Student: The target is the phosphocarrier protein HPr from Clostridiaceae: MVEWEYTIQDPEGLHARPASKLVMKAMKFSSDIRVSLYQNSADAKNILEVMALGAGRNDKILVRASGEDEEEALEAVKQVLAQENDLNP

The starting binder is a nanobody, numbered sequentially: EVQLVESGGGLVQAGESLRLSCAASGSDFSRQVYGWYRQPPGKQREGVAAIGRGGKAFYAESVKGRFAISKANAKNTVYLQMNSLRPEDTAVYYCKVNGKIPEYWGQGTQVTVSS

Computed backbone of the complex, before any changes:
Amino acid sequence: MVEWEYTIQDPEGLHARPASKLVMKAMKFSSDIRVSLYQNSADAKNILEVMALGAGRNDKILVRASGEDEEEALEAVKQVLAQENDLNP
Amino acid sequence: EVQLVESGGGLVQAGESLRLSCAASGSDFSRQVYGWYRQPPGKQREGVAAIGRGGKAFYAESVKGRFAISKANAKNTVYLQMNSLRPEDTAVYYCKVNGKIPEYWGQGTQVTVSS
Repeated sequence: MVEWEYTIQDPEGLHARPASKLVMKAMKFSSDIRVSLYQNSADAKNILEVMALGAGRNDKILVRASGEDEEEALEAVKQVLAQENDLNP
Repeated sequence: EVQLVESGGGLVQAGESLRLSCAASGSDFSRQVYGWYRQPPGKQREGVAAIGRGGKAFYAESVKGRFAISKANAKNTVYLQMNSLRPEDTAVYYCKVNGKIPEYWGQGTQVTVSS
């Protein structure tokens, strides 16, 4: 199990575009990947849960990956989130 | 500790409407994220709708425009209004508090839509 804390930089937070990119990337891995904010968490492979999490700018989220490919999964998630919503047009 | 009780399911004909209710107890209702899920016969459970602590709603593409999720904070109740029902909406519908540890699910309510 590996973890990573990240403070959301996007002024609009974890909105539909970055949320979709996160979900699509997370689905490529077999690990269980969860994104937590306060006492709520979301399955990173479930777009409805990620969107409903309501992570906004300056919110600190915890990303946790657990499974056979957990290190690769976490690194992939870091790349998606730390790119500041640079979703290839 | 959270208890979730679903109700409002039943047998209806295609094109009709149903409203499901999810009564929540023992929780900080207004700050929690809720979702409706369904399990069609012989299939895996799938997400239908979710509502965030700020009241913003999100929907699966297959139900967008037909279903509406809402919260009544004064009643500690989450609703799922289901309009223009289709036979493929037949499933056991579950309410869930998303992100609570341990995760809490309701017992489910059967919705059957005949053609």

Tutor: Every structure and binding outcome here is computed, not measured.

Student: The first candidate changes binder R to E at position 53 and F to H at 58. In CDR2, R53 rests on target Y38, and F58 on target M51 and A52. How does this change affinity?

Tutor: Probably lowers it, and no reliable pose emerges. Histidine may suit that nonpolar patch poorly, but either substitution could be responsible.

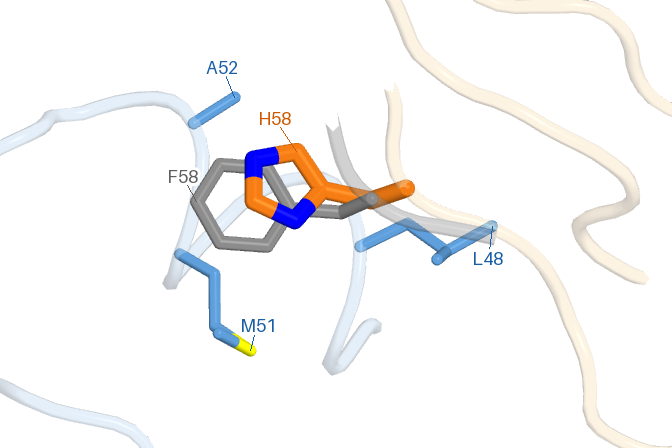
F to H at 58 beside target L48, M51 and A52, with old side chain gray, new orange and target residues blue. Each close-up shows one of several predicted models, with close polar atoms joined by dashes; a bond that most other predictions lack is treated as absent in the text.

Student: Label V to P at position 33 as gain, loss or neutral. This CDR1 valine touches target N40 and A52.

Tutor: A predicted loss, with no dependable pose. Proline lacks an amide hydrogen and constrains the backbone, which may spoil the fit against target N40.

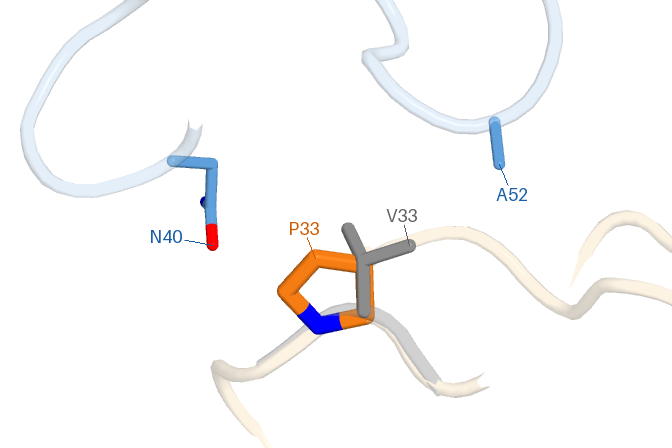
V to P at 33, laid onto the earlier pose, near target N40 and A52.

Student: G52 in CDR2 only grazes target A52. With G to S there, does the binder become less sticky?

Tutor: No, it is predicted to be stickier, and this becomes the working design. Serine settles against target A52, perhaps filling a small gap. The backbones of binder R31 and G99 gain hydrogen bonds to target Q39 and S41, respectively.

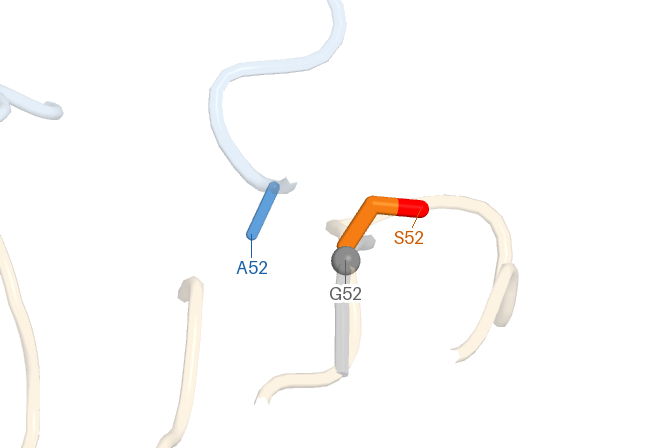
G to S at 52 beside target A52.

Student: How do A to Q at position 50 and I to L at 51, both in CDR2, change affinity? A50 contacts target L48, and I51 brushes target A52.

Tutor: Probably lower it. Glutamine reaches target L48, E49 and A52, but leucine makes no lasting contact, and binder V33 loses a backbone hydrogen bond to target N40. The extra bulk may displace the binder, though the effects cannot be separated.

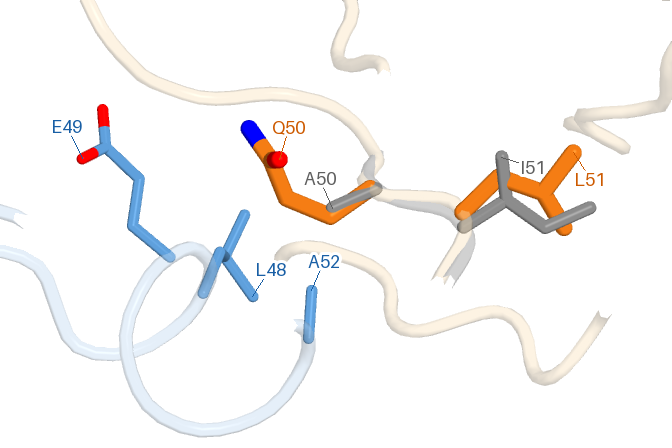
A to Q at 50 and I to L at 51, with target L48, E49 and A52.

Student: Gain, loss or neutral for R to P at position 53 with K to G at 100? R53 touches target Y38 and hydrogen-bonds to the target L53 backbone; K100, in CDR3, leans on target Q39.

Tutor: A predicted gain, and both are kept. Proline skims target N40 and A52, while glycine pairs backbone to backbone with target Q39. Binder Q32 now meets that glutamine too, although the bonds gained with serine disappear. Shedding long side chains may let the loops approach more closely, but neither substitution earns the credit alone.

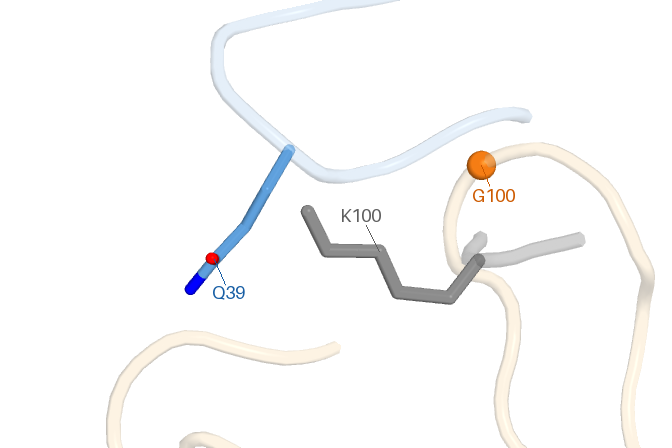
K to G at 100 beside target Q39.

Student: S52 sits against target A52. Does S to V there make the binder less sticky?

Tutor: Yes, far less in the prediction, with no credible pose. The space probably fits serine but not a branched side chain.

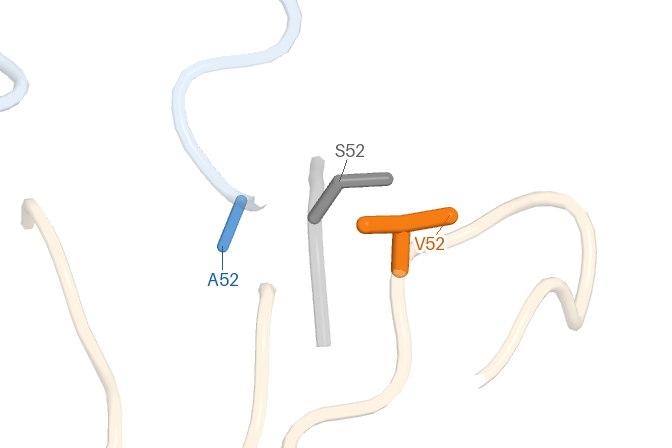
S to V at 52 beside target A52.

Student: How does affinity change if S to V at position 52 comes with G to Q at 100, whose backbone bonds to target Q39?

Tutor: It probably falls sharply, again without a reliable pose. Valine alone did as much, so this says little about glutamine.

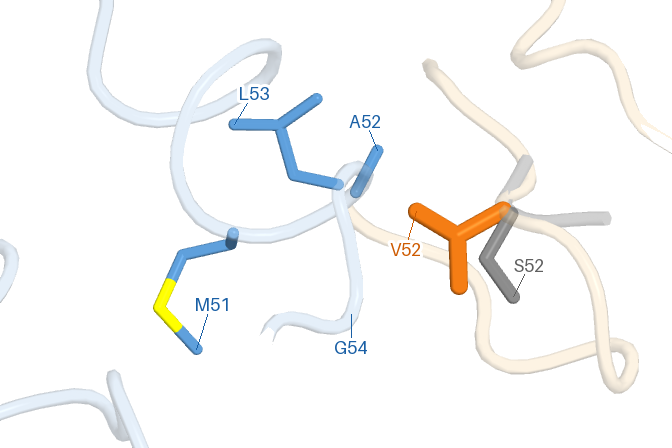
S to V at 52, laid onto the earlier pose, near target M51, A52, L53 and G54.

Student: How would you label N to D at position 98? This CDR3 asparagine pairs backbones with target S41 and lies against target E49.

Tutor: A large predicted loss, with no convincing pose. Aspartate puts a negative charge beside the target's glutamate, so repulsion is likely.

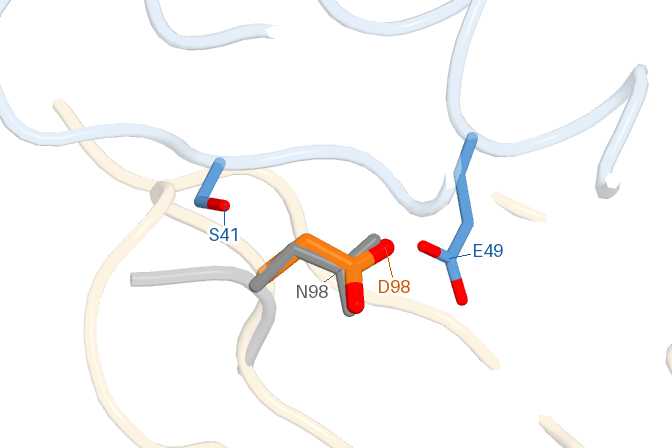
N to D at 98, laid onto the earlier pose, near target S41 and E49.

Student: V33 touches target N40 and A52, and its backbone bonds to the former. Is the binder less sticky with V to L there?

Tutor: No, about equally sticky by prediction, so valine stays. Leucine keeps those contacts and reaches target L53. Binder Y37 gains a hydrogen bond to target N46, and binder N98 to target S41 and E49, but binder Q32 leaves target Q39. These shifts may cancel.

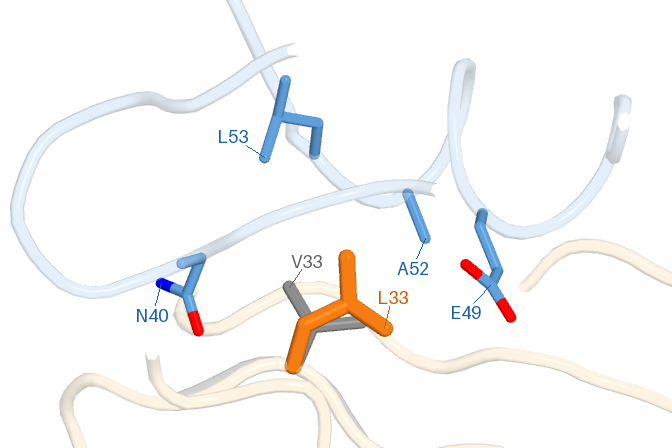
V to L at 33 among target N40, E49, A52 and L53.

Student: How does G to I at position 99 change affinity? This CDR3 glycine lightly touches target Q39, N40 and S41.

Tutor: Probably raises it greatly, and it joins the working design. Isoleucine touches the same residues just as lightly, while binder Q32 gains a hydrogen bond to target Q39. It may stiffen the loop, but its own contacts do not explain the gain.

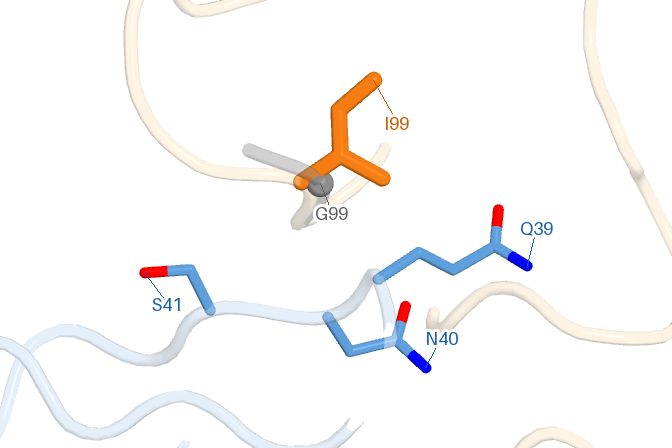
G to I at 99 near target Q39, N40 and S41.

Student: Gain, loss or neutral for D to K at position 28? This CDR1 aspartate presses on target Q39 and hydrogen-bonds to it.

Tutor: A large predicted loss. Lysine scarcely reaches that glutamine, and binder Q32 loses its bond there too, although binder Y37 now lies against target E49. Aspartate, a hydrogen-bond acceptor, probably holds target Q39 in place.

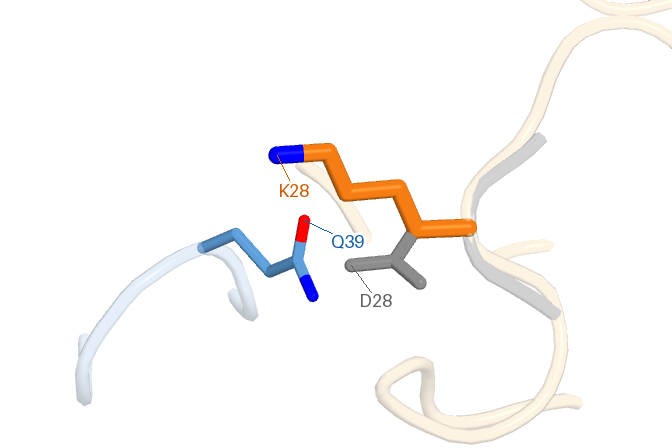
D to K at 28 near target Q39.

Student: Is the binder less sticky with R to K at position 31 and G to N at 100? The backbone of R31, in CDR1, bonds to target N40, and G100 now just brushes target S41.

Tutor: Yes, the model has it far less sticky. Lysine keeps the backbone bond, and asparagine bonds to target S36 and the backbones of target Y38 and Q39. However, binder D28 no longer presses on target Q39, so the new bonds may come at the cost of a better arrangement.

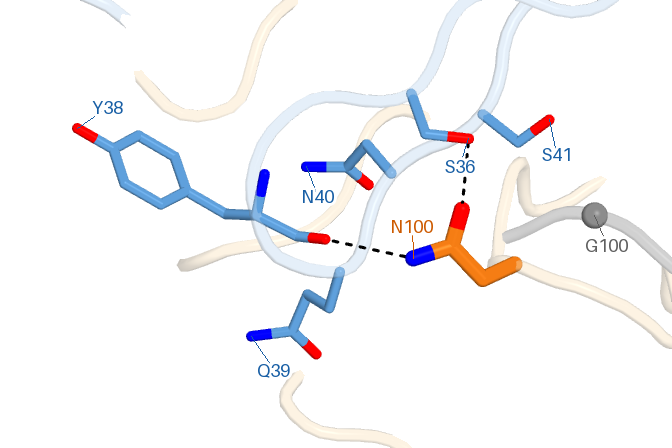
G to N at 100 with target S36, Y38, Q39, N40 and S41.

Student: How does N to F at position 98, which meets target S41 and E49, change affinity?

Tutor: Probably lowers it. Both contacts persist, so they do not explain the drop. A neutral polar amide may simply suit the neighboring glutamate better than a ring or an acid.

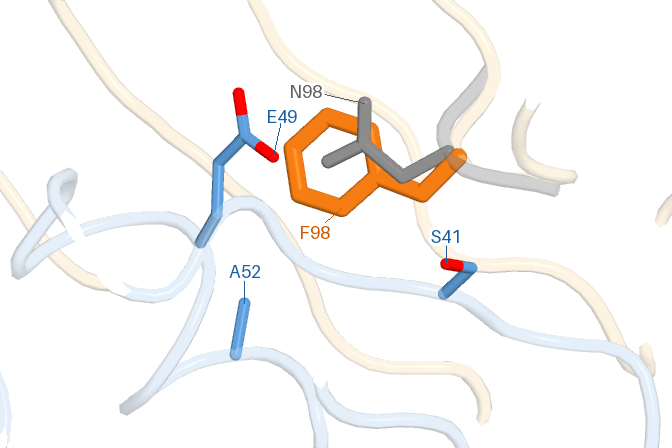
N to F at 98 with target S41, E49 and A52.

Student: What label fits P to A at position 53 with G to T at 100? P53 skims target N40 and A52, and G100 skims target S41.

Tutor: A predicted loss. Alanine loses touch with the target, while threonine pairs backbones with target Q39. The loops may prefer the shapes that proline and glycine allow, but the blame cannot be divided.

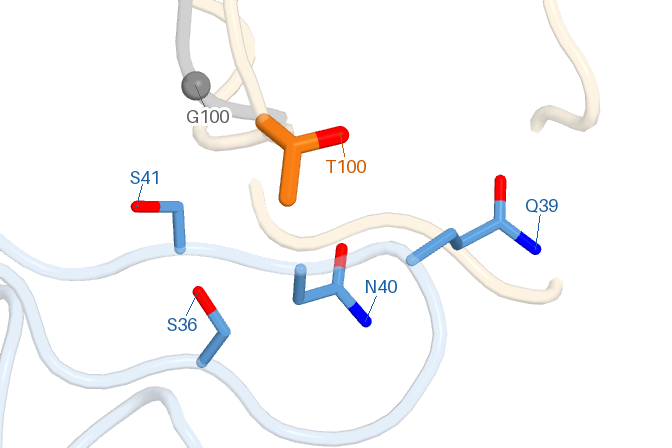
G to T at 100 with target S36, Q39, N40 and S41.

Student: R31 bonds through its backbone to target N40. Does R to K alone make the binder less sticky?

Tutor: No, predicted stickiness is about equal, and arginine stays. The bond survives, as it needs no particular side chain. This points to asparagine at 100 as the likely cause of the earlier pair's loss.

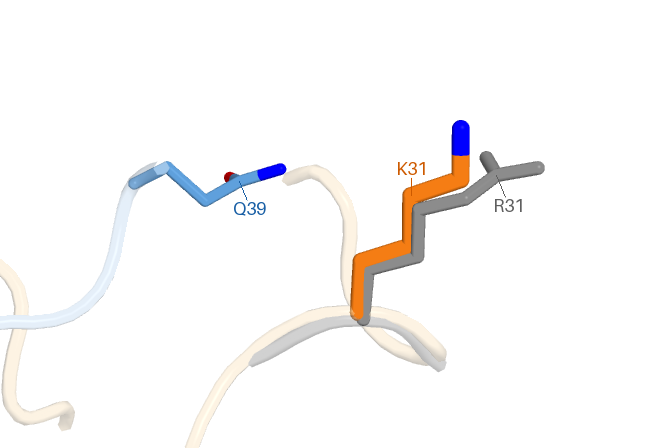
R to K at 31 near target Q39.

Student: How does affinity change with Y to W at position 59 plus N to D at 98? Y59, in CDR2, grazes target L48, and N98 meets target S41 and E49.

Tutor: It probably drops steeply, with no trustworthy pose. Aspartate alone did this to an earlier design, so tryptophan's effect remains unknown.

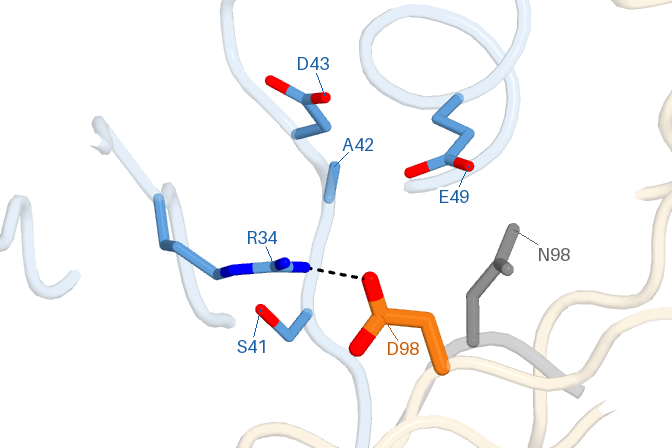
N to D at 98 with target R34, S41, A42, D43 and E49.

Student: Gain, loss or neutral for P to V at position 53, which lightly touches target N40 and A52?

Tutor: Neutral in the prediction, so proline stays. Valine brushes only target N40, and binder Y37 comes to rest on target E49. Proline's ring seems dispensable at this peripheral position.

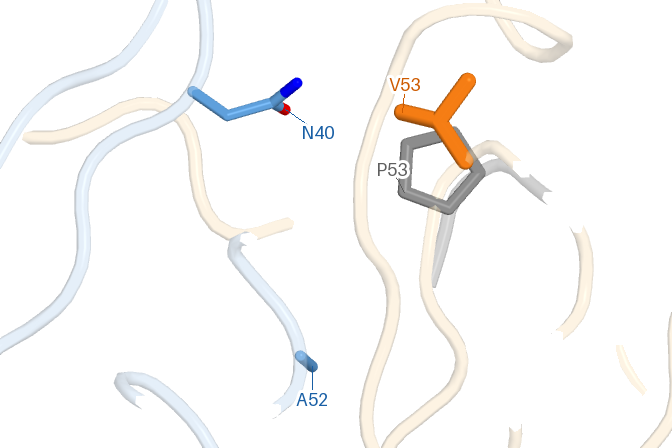
P to V at 53 near target N40 and A52.

Student: D28 hydrogen-bonds to target Q39. With D to G there, is the binder less sticky?

Tutor: Yes, it is expected to be far less sticky. Glycine makes no lasting contact, and binder Q32 again loses its bond to target Q39. Binder N98 gains bonds to target S41 and E49, apparently without compensating. Since lysine also lost, the missing aspartate is the likely cause.

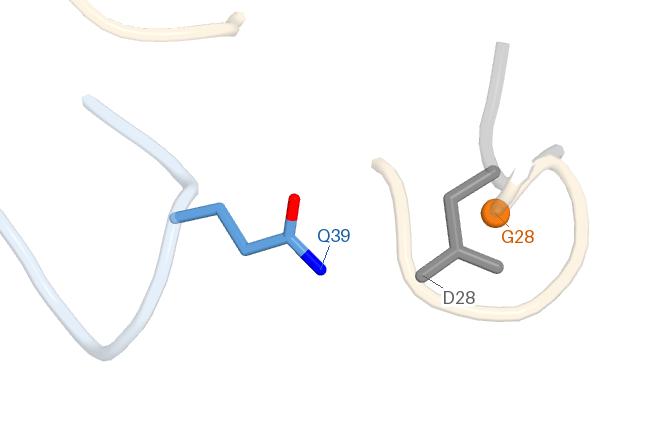
D to G at 28 near target Q39.

Student: Which design is best overall?

Tutor: The working design with S52, P53, I99 and G100 has a confidently modelled interface and is predicted to bind far better than the start: EVQLVESGGGLVQAGESLRLSCAASGSDFSRQVYGWYRQPPGKQREGVAAISPGGKAFYAESVKGRFAISKANAKNTVYLQMNSLRPEDTAVYYCKVNIGIPEYWGQGTQVTVSS

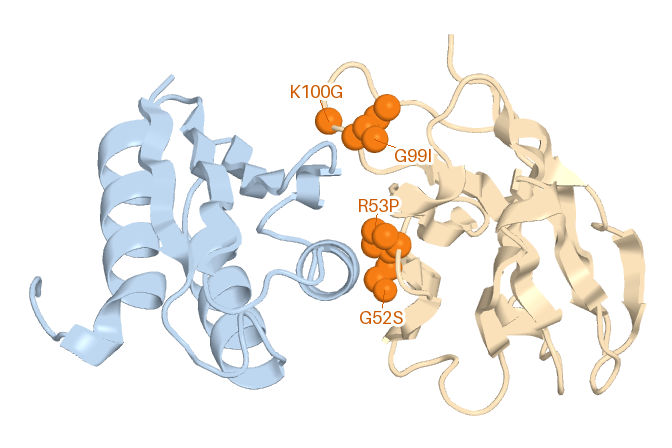
The final complex, with target pale blue, binder pale orange and side chains that differ from the start as orange spheres.

Student: What does this target want from a binder?

Tutor: The predictions favor hydrogen-bonding side chains around target Q39, supplied by binder D28 and Q32, along with backbone bonds from binder 31 and 33 to target N40, and from binder 98 to target S41. Target E49 takes a salt bridge from binder K96, a hydrogen bond from framework Y37 and a neutral polar neighbor at 98. Target R34 pairs with binder E103. Binder A50, S52 and F58 cover the helical patch of target L48, M51 and A52, though only position 52 was varied alone.

On the binder, the predictions also favor valine or leucine at 33, serine at 52, proline or valine at 53, isoleucine at 99 and glycine at 100. They disfavor replacing D28, proline at 33, valine at 52, an acid or aromatic ring at 98, and probably asparagine at 100.